User: The target is a phosphopantetheine-binding protein from Actinomycetes: MCSGNSTPAAELRRSRRTLLKTERTVMISDSVRAIWCRELQRDDISIDEDFFALGGQSVIMVRIQGAFMEELGVEVPMDQLFLNPTVASISAYIESLGAVTQ

The starting binder is a nanobody, numbered sequentially: QVQLVESGGGPVEAGGSLRLSCAASGRTSGILAMAWFRQAPGKEREFLSVLRKGRDAASIADSVKGRFTMSRDPAKITVYLQMNGLKPEDTAVYYCAALGLGDDWNLDLPDSYGDWGQGTQVTVSS

Predicted starting complex, target first:
Amino acid sequence: MCSGNSTPAAELRRSRRTLLKTERTVMISDSVRAIWCRELQRDDISIDEDFFALGGQSVIMVRIQGAFMEELGVEVPMDQLFLNPTVASISAYIESLGAVTQ
Amino acid sequence: QVQLVESGGGPVEAGGSLRLSCAASGRTSGILAMAWFRQAPGKEREFLSVLRKGRDAASIADSVKGRFTMSRDPAKITVYLQMNGLKPEDTAVYYCAALGLGDDWNLDLPDSYGDWGQGTQVTVSS
């Protein structure tokens, strides 16, 4: 099931920057997972499953790249998509871009 | 713009072992994966193994799993194919190939790879 867990609205009382950073991390990986499930046509993807083991090819990753730009506002180079071939690893890369590009 | 040079082939008796090497030179910073293929007389090129940049473990074709192992020299752009328990049906030209950013990412298909070595002959006698 590629529904990803989201924090209930009631649990978002917290206004501290540190907690928002943690919640952004979870939200990014949930969004990445949803995009991967859609583009790979899978119902359930573990965050540690390898793109190539899931039957991924360059055409699918181009669509994923486009979805990252359109839905997350992030341009991820194709070589980085190849080198970070799990939901977990590409999410961490995307988070590192947010920390640098501020 | 990548040059690949295979070595280590030759004649070997059935049941024996060989270790093939593939050294990459030139514009190697763009290599995303290196793979081994073989081509027996009258046959199409057959995928054997691929090692992706940044990975420690190679993917190995089922037909040779348990007998062939692929590895990399951590200090060089060199990959190896260790072949054990060789059989006459392993007789082929063995090729090294490199995948770059502009190639298709179907890692087990020869047509995806943009750079190829000249091959090294392995001949297994009965």
């Amino acid at each position: 099931m590629c529904s990803g867990n989201s924090t209930p609205a009631a649990e978002l009382r917290r206004s501290r920057r540190t907690l928002l950073k943690t919640e952004r991390t979870v939200m990014i990986s949930d969004s990445v997972r949803a995009i991967w499930c859609r583009e790979l046509q899978r119902d359930d993807i573990s965050i540690d499953e390898d793109f190539f083991a899931l039957g991924g090819q360059s055409v699918i990753m181009v669509r994923i790249q486009g979805a990252f730009m359109e839905e997350l506002g992030v341009e991820v180079p194709m070589d980085q998509l190849f080198l970070n071939p799990t939901v977990a690893s590409i999410s961490a890369y995307i988070e590192s871009l947010g920390a640098v590009t501020q | 713009q990548v040059q690949l040079v295979e070595s280590g082939g030759g004649p070997v008796e059935a049941g024996g072992s060989l270790r093939l090497s593939c050294a990459a030179s030139g514009r190697t910073s763009g290599i995303l994966a290196m793979a081994w293929f073989r081509q027996a007389p009258g046959k199409e090129r057959e995928f054997l193994s691929v090692l992706r940049k940044g990975r420690d473990a190679a993917s190995i074709a089922d037909s040779v799993k348990g007998r062939f192992t692929m590895s990399r020299d951590p200090a060089k752009i060199t990959v190896y194919l260790q072949m054990n328990g060789l059989k006459p049906e392993d007789t082929a030209v063995y090729y090294c190939a490199a995948l770059g950013l502009g190639d298709d990412w179907n890692l087990d298909l020869p047509d995806s790879y943009g750079d190829w070595g000249q091959g090294t002959q392995v001949t297994v006698s009965s």

Reply: All structures and binding effects here are computed estimates, untested by experiment.

User: The first round is L99R, in the binder's CDR3 loop, where leucine rests against target F82. Is the variant a tighter or a looser binder?

Reply: Much looser, by prediction, so the starting design stays as the template. No reliable bound arrangement emerges. Arginine probably fits poorly because it puts a long, charged side chain into a hydrophobic contact.

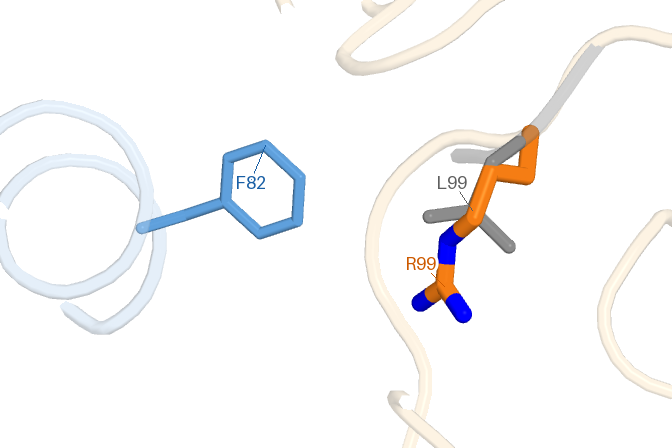
L99R beside target F82, with the old side chain gray, the new one orange and the target blue. The close-ups each come from a single predicted structure, whose polar contacts are dashed; only those that persist from model to model count as bonds in the text.

User: Binder D103, in CDR3, only grazes target S58. Does D103F reduce the binder's hold?

Reply: No, the predicted hold is about the same, and the template is unchanged. Phenylalanine also just brushes S58, apparently finding little to bury its ring against. Elsewhere, binder R55 and L101 lose their contacts with target P85 and M78, respectively.

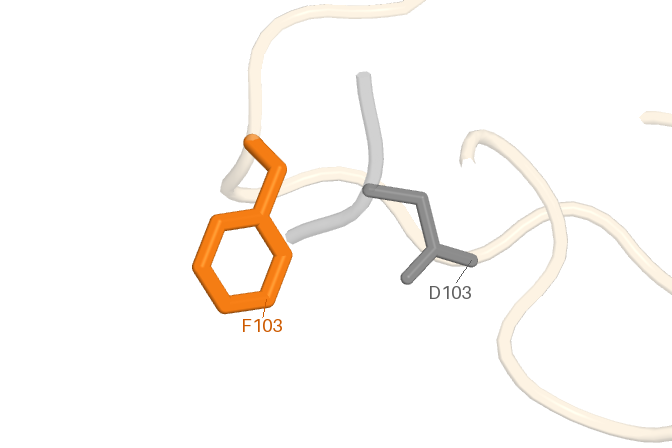
D103F, with no target residue close enough to draw.

User: Binder L32 in CDR1 touches target F82, and L107 in CDR3 touches target F52. True or false: L32N with L107A weakens binding.

Reply: True, predicted binding becomes far weaker, and the variant cannot be placed with confidence. Polar asparagine and small alanine likely strip hydrophobic cover from both target rings, though neither edit can be blamed alone.

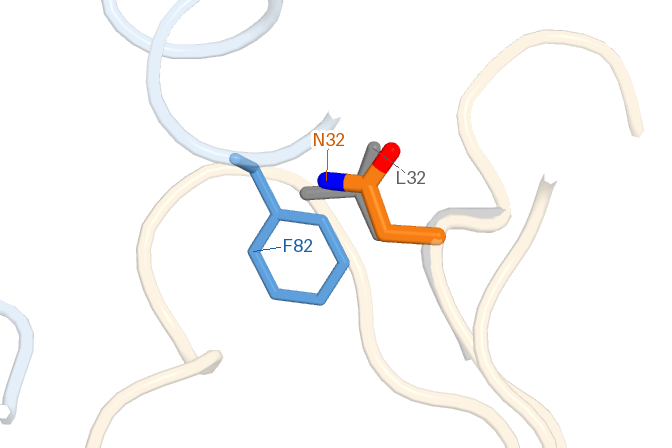
L32N beside target F82.

User: Binder R52, in CDR2, forms a salt bridge with target D50 and lies against target F52 and F82. Tell me if R52S compromises binding.

Reply: Yes, binding is predicted to suffer severely, with no dependable complex to inspect. Serine is short and neutral, so it presumably supplies neither arginine's charge pairing nor its reach across the aromatic rings.

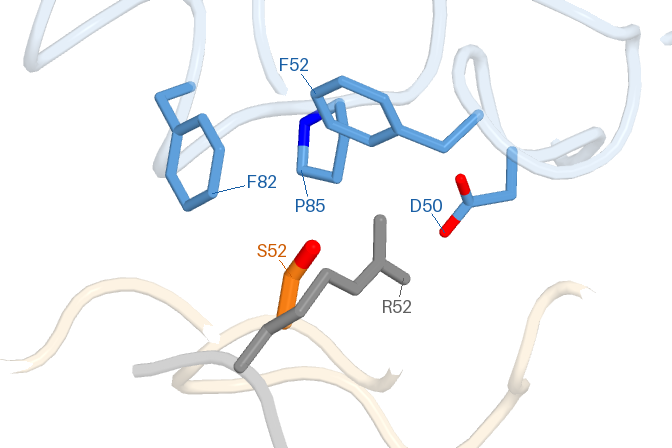
R52S with target D50, F52, F82 and P85.

User: In CDR3, W105 nestles among target F52, S58, M61, M78 and F82, while L107 meets target F52. Is the variant with W105M and L107Y tighter or looser than the template?

Reply: Far looser in the prediction, with its placement uncertain. Flexible methionine may fill the hydrophobic patch less well than a flat ring, or tyrosine may crowd its neighbors. This round cannot separate the two.

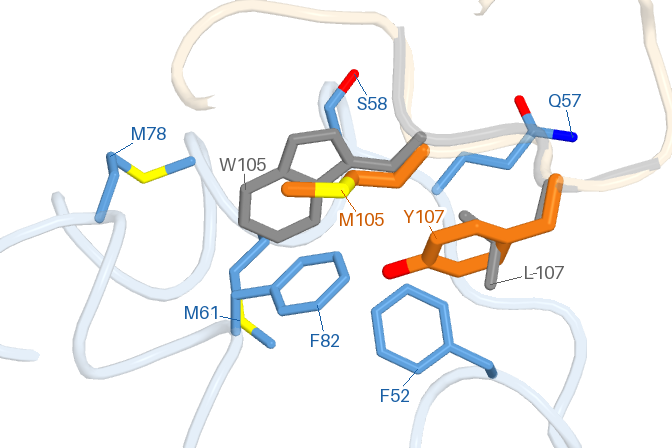
W105M and L107Y with target F52, Q57, S58, M61, M78 and F82.

User: Does L107I alone, at that same contact with target F52, reduce the hold?

Reply: Yes, the modeled hold drops sharply, and no clear binding geometry remains. Isoleucine matches leucine in size and is similarly hydrophobic, but branches closer to the backbone, which suggests that shape matters here.

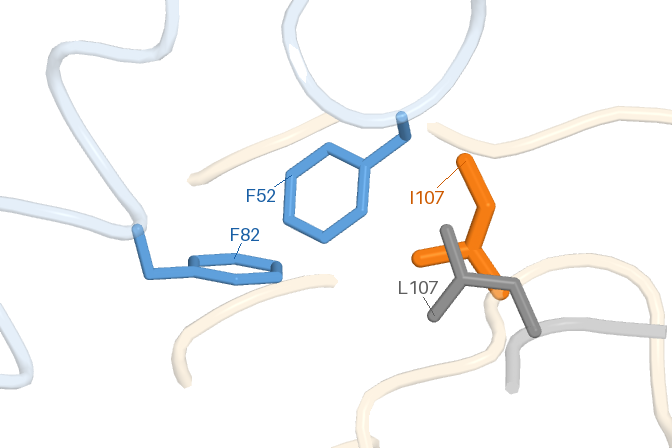
L107I with target F52 and F82.

User: Binder L101, in CDR3, leans on target M78 and D79. True or false: L101H makes a weaker binder.

Reply: True, it is expected to be much weaker, and its contacts cannot be assigned. Histidine could in principle hydrogen-bond to D79, but its rigid, polar ring seems a poor substitute for leucine beside M78.

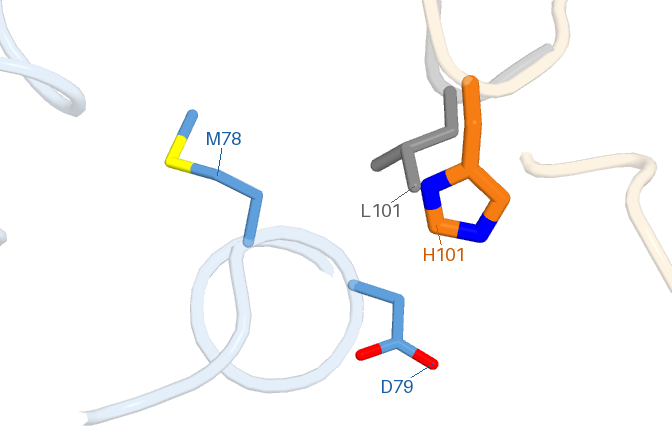
L101H with target M78 and D79.

User: Binder G30, in CDR1, has no stable target contact, while W105 sits among target F52, S58, M61, M78 and F82. Tell me if G30S with W105F compromises binding.

Reply: It doesn't; it strengthens predicted binding, and both edits enter the template. S30 still makes no lasting contact, and F105 keeps the tryptophan's partners except F52. Binder L32 now reaches target L83, and binder N106 hydrogen-bonds to the backbone of target S58. The smaller ring may let the loops settle closer, or serine may steady CDR1, so neither edit gets sole credit.

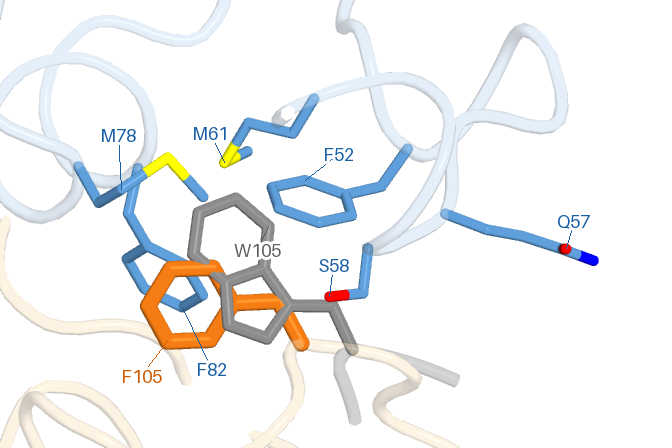
W105F with target F52, Q57, S58, M61, M78 and F82.

User: Binder L32 now touches target F82 and L83. Relative to the new template, is L32Y tighter or looser?

Reply: Tighter, as modeled, and it is carried forward. Tyrosine keeps both contacts and adds target D79. Binder L101 gains target F82, while N106 loses its hydrogen bond to target S58. The broader ring probably covers more of this helix, with a hydroxyl that tolerates its polar edge.

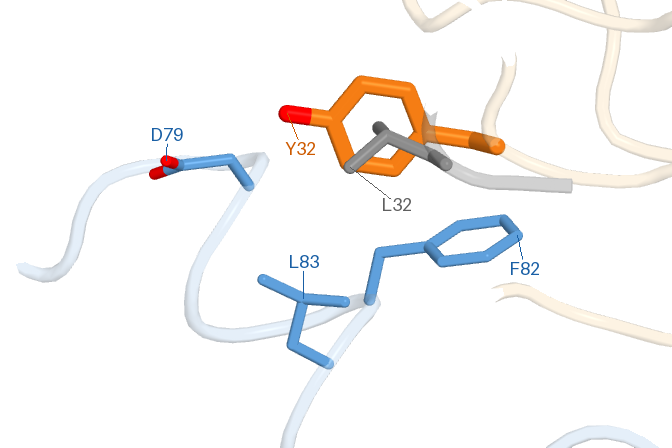
L32Y with target D79, F82 and L83.

User: Binder N106, in CDR3, only skims target Q57. Does N106Q loosen the hold?

Reply: Yes, the computed hold is greatly reduced, with no trustworthy bound structure. The edit keeps the amide and adds just one methylene, and such a faint contact does not explain the loss.

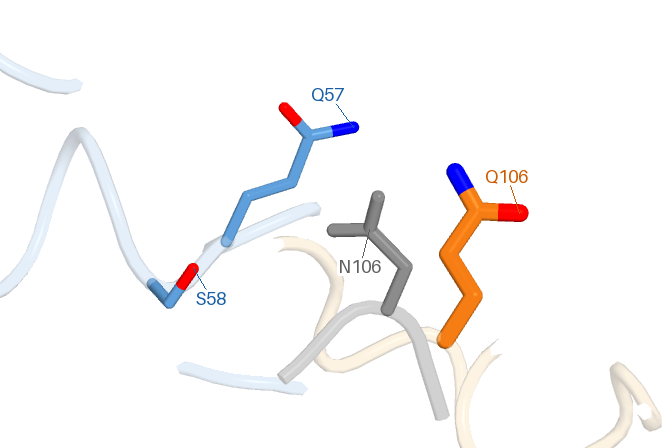
N106Q with target Q57 and S58.

User: Binder F105 contacts target S58, M61, M78 and F82, and its backbone hydrogen-bonds to S58. True or false: F105Y weakens binding.

Reply: True, it becomes far weaker in the prediction. Tyrosine touches target M78, D79 and F82, giving up S58 and M61. Binder N106 regains its bond to the S58 backbone, but K53 loses target L83 and L101 loses target F82. The added hydroxyl is probably hard to bury here and displaces the ring.

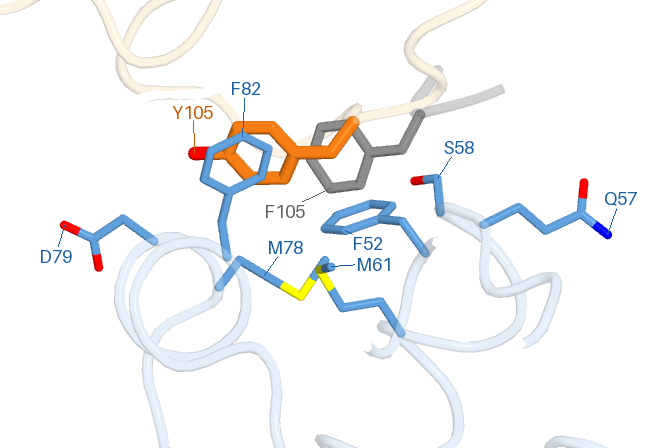
F105Y with target F52, Q57, S58, M61, M78, D79 and F82.

User: The template keeps F105 against target S58, M61, M78 and F82. Tell me if F105H compromises binding.

Reply: Yes, predicted binding is badly compromised, and the variant has no well-defined placement. Together with tyrosine, histidine suggests that being aromatic is not enough: this methionine-lined patch appears to prefer a nonpolar ring.

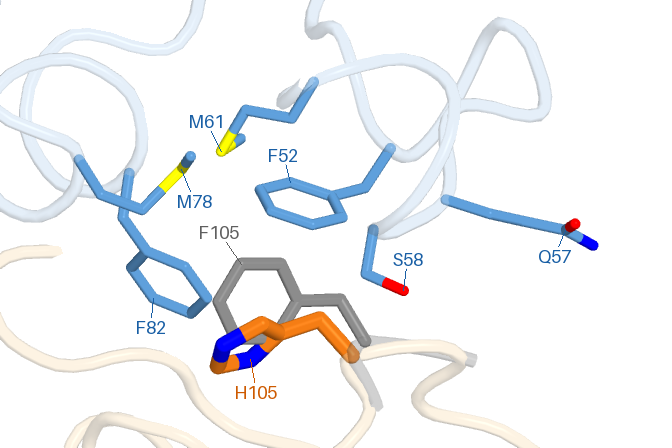
F105H with target F52, Q57, S58, M61, M78 and F82.

User: Binder D104, in CDR3, hydrogen-bonds to target S58. Is the D104L variant tighter or looser than the template?

Reply: Tighter, by prediction, so L104 joins the template. Leucine rests against S58 in place of the hydrogen bond, and the backbone of binder L107 gains a bond to target Q57. Burying aspartate means pulling water away from a charge, which may cost more than its hydrogen bond repays.

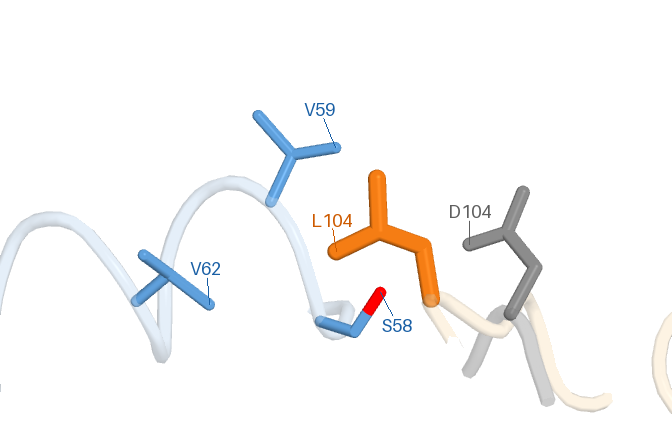
D104L with target S58, V59 and V62.

User: In CDR2, R52 pairs with target D50 and contacts target F52 and F82, while K53 touches target L83. Does R52K with K53R reduce the hold?

Reply: Yes, the expected hold falls steeply, leaving the contacts unresolved. Net charge is preserved, so geometry likely matters. Lysine lacks arginine's flat guanidinium group, though the bulkier residue at 53 could also contribute.

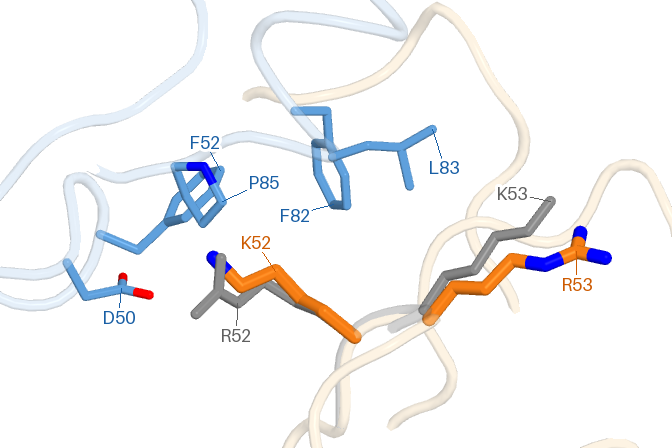
R52K and K53R with target D50, F52, F82, L83 and P85.

User: Binder R52 and R55 both form salt bridges with target D50, the former also touching target F52 and F82, the latter target P85. True or false: R52V with R55N weakens binding.

Reply: True, modeled binding is much weaker, and no convincing complex appears. Removing both positive charges probably leaves D50 without a partner, although each edit's share is unknown.

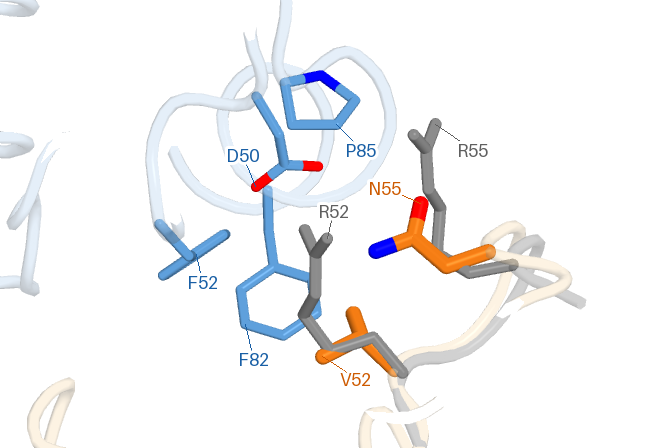
R52V and R55N with target D50, F52, F82 and P85.

User: Binder Y32 lies across target D79, F82 and L83. Tell me if Y32S compromises binding.

Reply: Yes, the predicted loss is large, so the template keeps Y32. Where the variant would sit is unclear. Serine offers a hydroxyl without the ring, suggesting that tyrosine's value lies in its surface and reach.

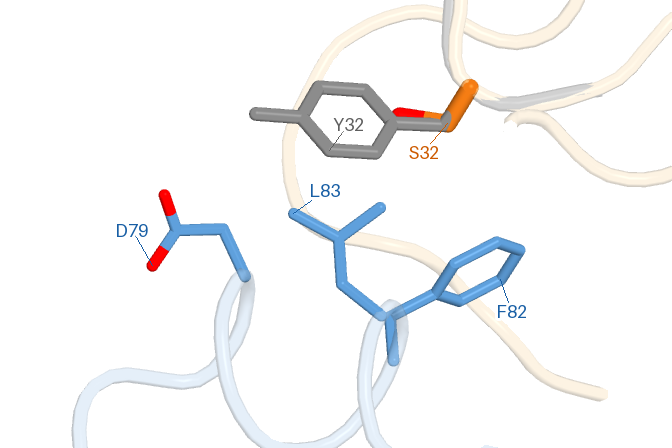
Y32S with target D79, F82 and L83.

User: Which design comes out best overall?

Reply: The one carrying G30S, L32Y, D104L and W105F. It is predicted to bind far better than the start, with moderate confidence in the modeled interface. Its sequence is: QVQLVESGGGPVEAGGSLRLSCAASGRTSSIYAMAWFRQAPGKEREFLSVLRKGRDAASIADSVKGRFTMSRDPAKITVYLQMNGLKPEDTAVYYCAALGLGDLFNLDLPDSYGDWGQGTQVTVSS

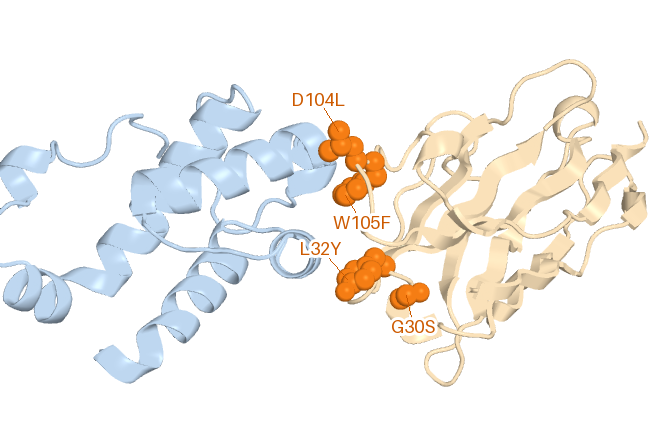
The whole final complex, with the target pale blue, the binder pale orange and side chains that differ from the start as orange spheres.

User: What does this target want from a binder?

Reply: The predictions favor close-fitting hydrophobic cover around target F52 and F82. On the binder, that means phenylalanine at 105, which also reaches target M61, tyrosine at 32 across target D79, F82 and L83, and leucines at 99, 101 and 107. Leucine is preferred to aspartate at 104, while the backbone at 105 and 107 supplies hydrogen bonds to target S58 and Q57.

They also favor arginine at binder 52, pairing with target D50 while covering both aromatic rings. Binder R55 shares that pairing and K53 touches target L83, though neither is edited alone.

The predictions argue against charged or more polar replacements at 99, 101 and 105, and against short side chains at 32 and 52. Even conservative edits call for caution, since L107I, N106Q and F105Y each bring a large predicted loss.